# Nanobody design against bacterial ribonuclease P protein

The target is the protein component of bacterial ribonuclease P.

Target sequence: MVPAQNRLKGAKEIKLLFEKGRGAFGILCGIKYRKNNLKISRFAFVVGLKVSKSAVKRNTAKRRLREAVRKHIKETKPGLDVAIIAKQAIIEAKFDQIEKDVVGLFKKIGLL

Starting nanobody, the binder (numbered sequentially along the chain): EVQLVESGGGLVQAGGSLRLSCVASGISLEYSYNAWYRQPPGNERDWVATILERITYYADSVKGRFTVSRDNAKNTLYLQMNSLEPEDTATYYCWDFYDNIWGQGTLVTVSS

A model of the two together, with the target as the first chain:
């Protein structure tokens, strides 16, 4: 699991990401991100009905995204709030493809 | 083949109303993450409103005056603009997150 300090949970902060956040786009997911004033970066994971109407499949995708981020969390730079938003293609992807997409996006935005 | 097409822009007097439409082809807007942006003459593109599944968000400058909505049967995103001000003059663009695609824009001119 992603460490508690790195979890983005506040409704106001998540709203700001969808309003004012910058975007970066991969094949399996995309991100919305903005600067925070913290010594850490925080992550939210979004898997909506656009991805699958099956709650089981959405929950599985969310866990796989969390694990991909968890594996790299200690290398991430501080100071960003990030929402990671799954795309439909994630449902049939292998974990290493998800990890590659996440790492690629993190490099694009300067988080890695 | 994937396309968003805006329409409904034009010249309107301050205090007036317009409804913008954004018709999607090649993708479905159902459960999608869509937004309206605007670019005032000589300025950068500014965020106006977002619809994420059923949740809506608005820039402070348009809150209470603009309403974003989506008609899934017509695969169309709408922006109802009321109480228009000269500062609302801009080219308005619709956007889809999942395909990262923009329309070509529709010009709104608000005269004093």
């Amino acid at each position: 699991m992603v460490p508690a300090q790195n979890r983005l949970k506040g409704a106001k902060e998540i709203k700001l990401l969808f309003e004012k956040g910058r975007g970066a786009f991969g094949i399996l997911c995309g991100i919305k991100y903005r600067k925070n004033n913290l010594k850490i970066s925080r992550f939210a994971f979004v898997v909506g009905l656009k991805v699958s109407k099956s709650a089981v499949k959405r929950n599985t995708a969310k866990r796989r995204l969390r694990e991909a981020v968890r594996k790299h969390i200690k290398e991430t730079k501080p100071g960003l709030d990030v929402a990671i938003i799954a795309k439909q293609a994630i449902i049939e992807a292998k974990f290493d493809q998800i990890e590659k997409d996440v790492v690629g996006l993190f490099k694009k935005i300067g988080l890695l | 083949e994937v396309q968003l097409v805006e329409s409904g822009g034009g010249l309107v007097q301050a205090g007036g109303s317009l409804r913008l439409s954004c018709v999607a082809s090649g993708i479905s807007l159902e459960y999608s993450y869509n937004a309206w942006y605007r670019q005032p003459p000589g300025n950068e593109r500014d965020w106006v409103a977002t619809i994420l599944e059923r949740i809506t968000y608005y820039a402070d400058s348009v809150k209470g005056r603009f309403t974003v909505s989506r008609d899934n049967a017509k695969n169309t995103l709408y922006l109802q603009m009321n109480s228009l001000e000269p500062e609302d003059t801009a080219t308005y663009y619709c956007w889809d997150f999942y395909d990262n695609i923009w329309g070509q824009g529709t010009l709104v001119t608000v005269s004093s």

All structures and binding effects here are computed, not measured, and may be mistaken.

## Mutant 1

Problem: If we introduce Y33I and Y57N into the starting binder, should we expect improvement?

Solution: No, expect a steep decline. In CDR1, Y33 hydrogen-bonds to the target's F18 backbone and lies against F18, K32 and I85; isoleucine keeps only the F18 contact. In CDR2, N57 keeps target K15 but loses E19. Binder Y98 also loses its backbone hydrogen bond to target K87. Neither replacement can be blamed alone, and the start remains the running best.

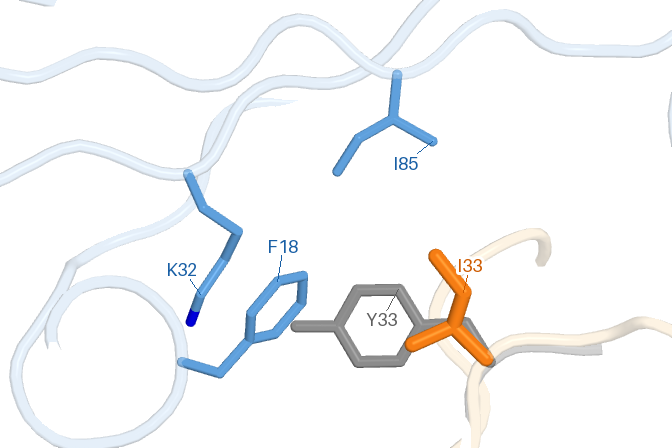
Y33I beside target F18, K32 and I85, with the old side chain gray, the new one orange and target residues blue. Each close-up shows one of several predicted models, with close polar atoms joined by dashes; some don't hold up in repeat predictions, and the text doesn't count them.

## Mutant 2

Problem: What would you expect T50V to do to binding strength, if anything?

Solution: Probably strengthen it. T50 in CDR2 only grazes target F18, whereas valine rests against it, as binder W95 now does too. Trading a hydroxyl for a methyl likely suits this aromatic neighbor. T50V enters the running best.

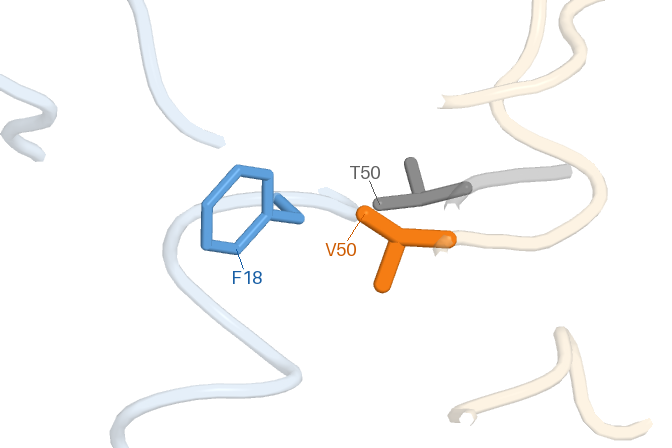
T50V beside target F18.

## Mutant 3

Problem: Is predicted binding gained or reduced with Y31E?

Solution: Reduced. Y31 in CDR1 lies against target L49, K50 and K53. Glutamate loses K53, and binder Y98 loses target I85. Although an acid might seem suited to lysines, a broad ring apparently serves better. The replacement is dropped.

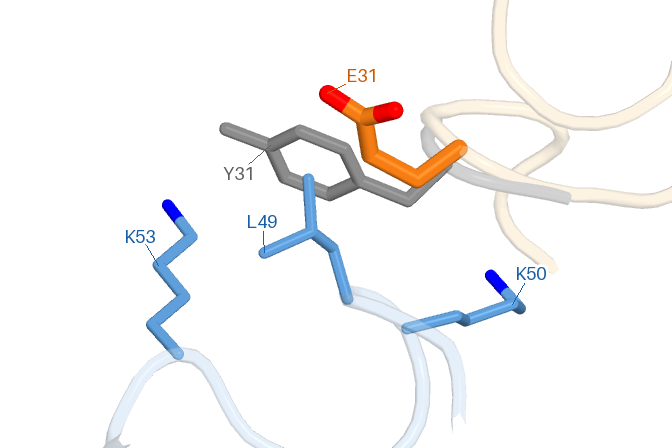
Y31E beside target L49, K50 and K53.

## Mutant 4

Problem: Following E53D, how does the binder compare with the running best?

Solution: It is predicted to bind worse. E53 in CDR2 contacts target G48 and L49 and hydrogen-bonds to the L49 backbone. Aspartate, one carbon shorter, hardly reaches L49, and the bond from binder Y98 to target K87 also goes. With charge unchanged, reach seems to matter. E53 stays.

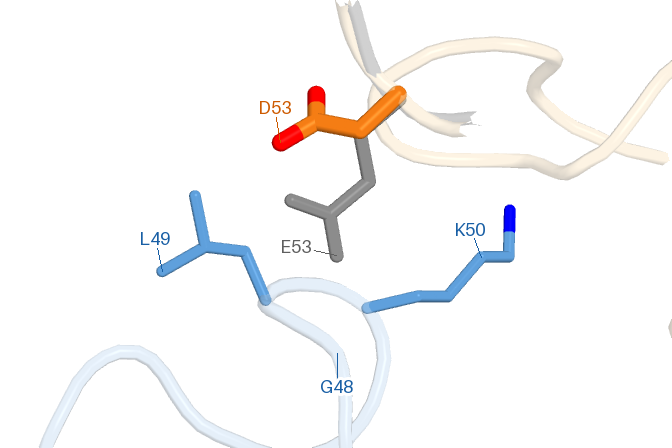
E53D beside target G48, L49 and K50.

## Mutant 5

Problem: Would the Y31G mutant bind less well than the running best?

Solution: Yes, far less well, by prediction. Glycine gives up the ring's contacts with target L49, K50 and K53, merely brushing K50. Binder W95 loses target F25, and Y98 loses its bond to K87, although binder Y58 gains a backbone hydrogen bond to target K15. Side-chain bulk appears important, so Y31 stays.

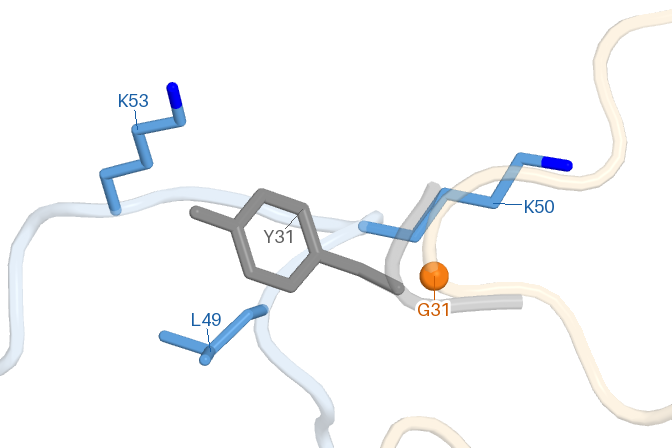
Y31G beside target L49, K50 and K53.

## Mutant 6

Problem: How would F97I change the binder's engagement with the target?

Solution: It greatly weakens predicted engagement. F97 in CDR3 sits against target F25, G30, K32 and I85. With isoleucine, the binder cannot be placed reliably, so its new contacts are unknown. A branched side chain plausibly cannot cover this strand surface as a flat ring does. F97 stays.

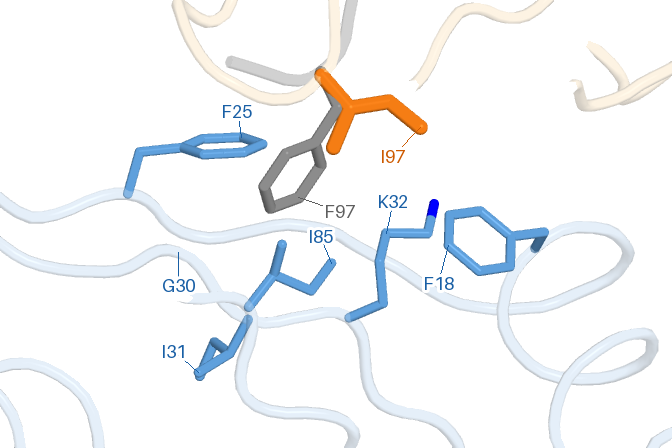
F97I beside target F18, F25, G30, I31, K32 and I85.

## Mutant 7

Problem: If we introduce Y57R, should we expect the binder to improve?

Solution: No, expect a decline. In the running best, Y57 lies against target K15. Arginine contacts both K15 and E19 but brings positive charge close to the lysine, and binder W95 loses target F18. Repulsion may outweigh the added contact. The replacement is dropped.

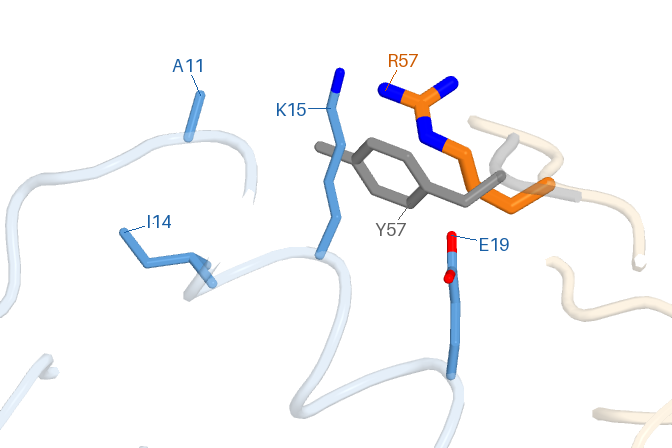
Y57R beside target A11, I14, K15 and E19.

## Mutant 8

Problem: What effect on binding strength would you expect from Y33H?

Solution: Probably a large weakening. In the current model, Y33 rests against target V46 and I85. Histidine only skims these and F18, and binder Y98 loses its bond to target K87. The smaller, more polar ring likely fills this hydrophobic patch poorly. Y33 stays.

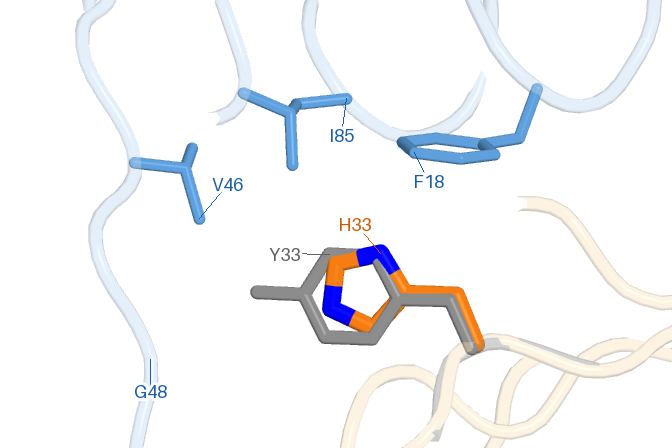
Y33H beside target F18, V46, G48 and I85.

## Mutant 9

Problem: Is predicted binding gained or reduced with L52F and Y57G together?

Solution: Gained. In CDR2, L52 contacts target F18, while phenylalanine reaches V46 as well. G57 gives up tyrosine's close contact with target K15. Binder Y33 regains its F18 backbone bond and K32 contact, and framework W47 gains target K20, though W95 loses F18. Fuller hydrophobic coverage may help, but neither replacement is tested alone. Both are carried forward.

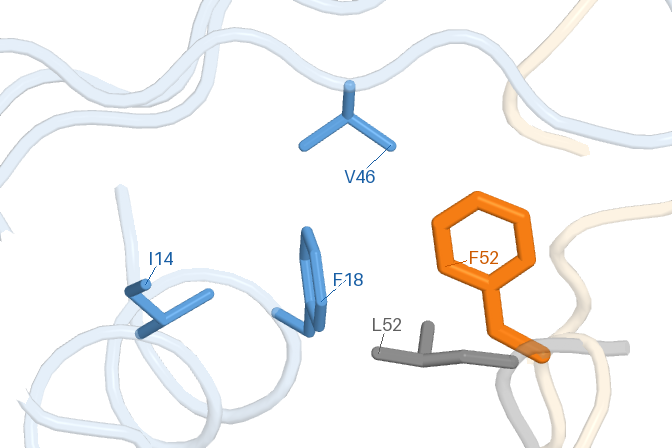
L52F beside target I14, F18 and V46.

## Mutant 10

Problem: Following Y33D, how does the binder compare with the running best?

Solution: It is predicted to bind far worse. Y33 supplies the bond to the target's F18 backbone and contacts F18, K32 and I85; with aspartate, no dependable arrangement emerges. A short, charged side chain probably suits this largely nonpolar site poorly, despite the nearby lysine. Y33 stays.

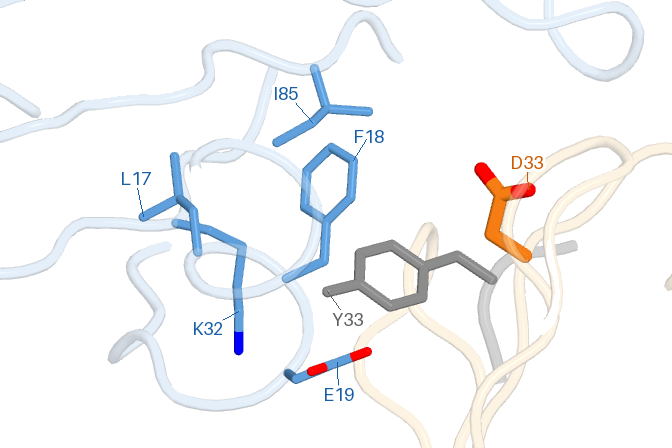
Y33D beside target L17, F18, E19, K32 and I85.

## Mutant 11

Problem: Would the Y58F mutant bind less well than the running best?

Solution: No, it is expected to bind better. This CDR2 position only grazes target E19, with or without the hydroxyl, so the contacts do not explain the gain. Y58F joins the running best.

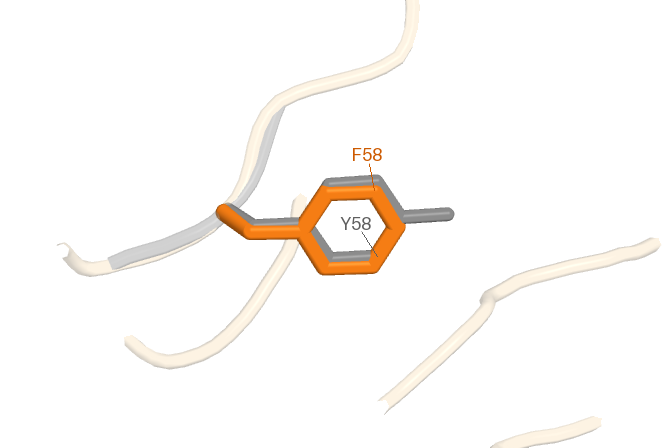
Y58F, with no target residue close enough to draw.

## Mutant 12

Problem: How would Y33W change the binder's engagement with the target?

Solution: It sharply weakens predicted engagement. Tryptophan still contacts target F18, K32 and I85 but loses the F18 backbone bond. In CDR2, I55 loses target K15 and F18, and T56 loses its backbone hydrogen bond to K15. Aromatic character alone seems insufficient, and the larger ring may displace the neighboring loop. Y33 stays.

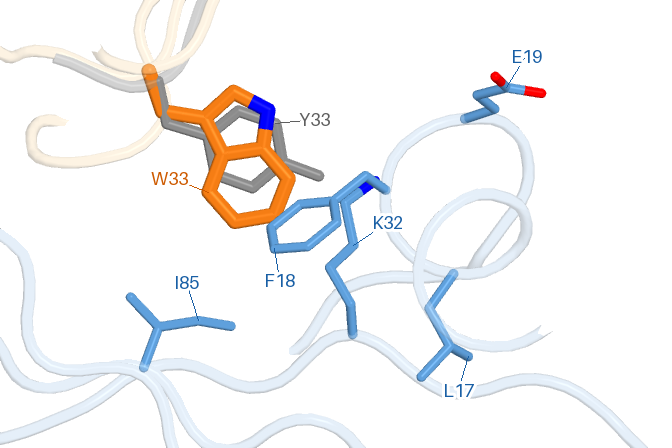
Y33W beside target L17, F18, E19, K32 and I85.

## Mutant 13

Problem: If we introduce N100M, should we expect the binder to improve?

Solution: No, expect a large decline. Both side chains at this CDR3 position contact target F25. With methionine, however, binder F97 loses target K32 and Y98 loses its bond to K87. Asparagine may help hold the loop in shape. N100 stays.

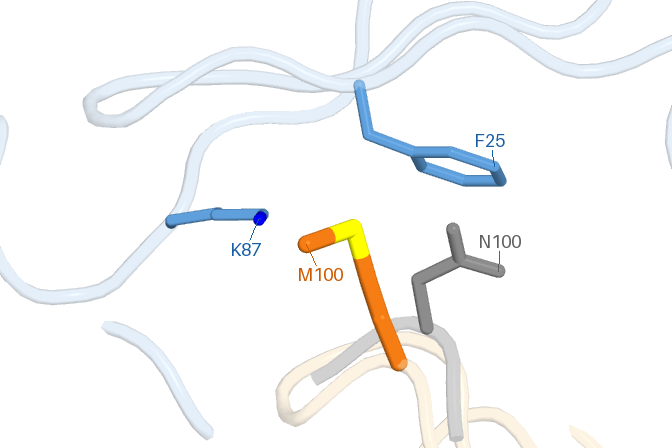
N100M beside target F25 and K87.

## Mutant 14

Problem: What would you expect L29P and F52Y together to do to binding strength?

Solution: Probably weaken it greatly. L29 in CDR1 only brushes target K50, while F52 lies against target F18 and V46. The mutant has no trustworthy placement. Proline could distort CDR1, or the added hydroxyl could be unwelcome among nonpolar neighbors; these possibilities cannot be separated. Both replacements are dropped.

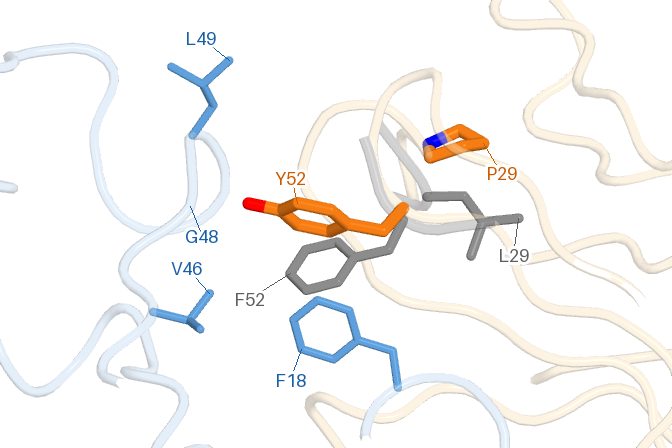
F52Y and L29P laid onto the earlier design's pose, with target F18, V46, G48 and L49.

## Mutant 15

Problem: Is predicted binding gained or reduced with Y33K and F52Y together?

Solution: Greatly reduced. Y33 and F52 both contact target F18, and after their replacement the complex cannot be modelled with confidence. Lysine removes the ring and may repel target K32, while tyrosine adds polarity near target V46. Their separate effects are unknown, and neither is kept.

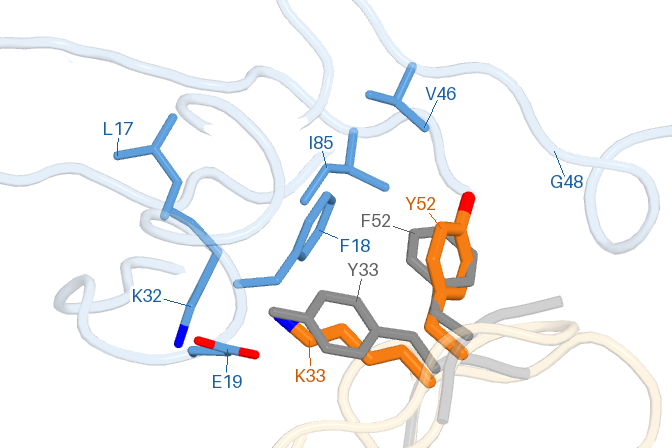
Y33K and F52Y beside target L17, F18, E19, K32, V46, G48 and I85.

## Mutant 16

Problem: Following Y33I and G57R, how does the binder compare with the running best?

Solution: It is predicted to bind far worse. I33 keeps target F18 and I85 but loses K32 and the backbone bond. G57 grazes target K15 and E19, whereas arginine only skims A11. Nearby contacts shift: binder F52 trades target F18 for G48, W47 trades K20 for K15, I55 loses K15, and E53 gains contact with L49. Losing Y33 fits the earlier declines, but arginine may contribute. Both replacements are dropped.

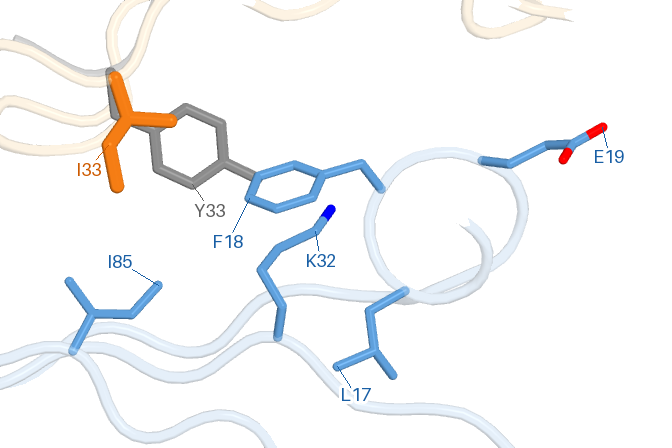
Y33I beside target L17, F18, E19, K32 and I85.

## What this target wants

The best design overall is mutant 11, carrying T50V, L52F, Y57G and Y58F. Its predicted binding is far better than the start's, and its interface is modelled with confidence.

Final sequence: EVQLVESGGGLVQAGGSLRLSCVASGISLEYSYNAWYRQPPGNERDWVAVIFERITGFADSVKGRFTVSRDNAKNTLYLQMNSLEPEDTATYYCWDFYDNIWGQGTLVTVSS

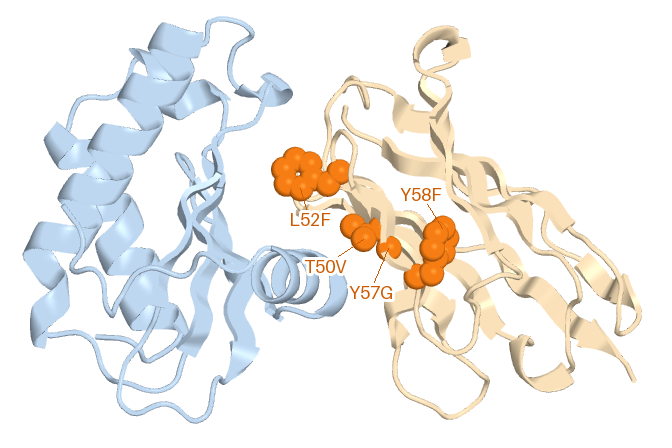
The whole final complex, with the target pale blue, the binder pale orange and side chains that differ from the start as orange spheres.

The predictions favor aromatic side chains on the target's hydrophobic surface. Binder Y33 combines ring contact with a hydrogen bond to the target's F18 backbone, and every mutant replacing it fares far worse. F97 covers target F25, G30, K32 and I85, while Y31 spans target L49, K50 and K53. Binder Y98, never varied, adds a backbone bond to target K87.

Around target F18, the models favor nonpolar V50 and F52, the latter tested only alongside G57. They also prefer glutamate's reach at binder position 53, asparagine over methionine at 100 and, for unclear reasons, phenylalanine at 58.

The predictions argue against removing the rings at binder positions 31, 33 and 97, changing the ring at 33, shortening E53, or placing positive charge at 57 beside target K15. F52Y also merits caution, though it appears only in paired replacements.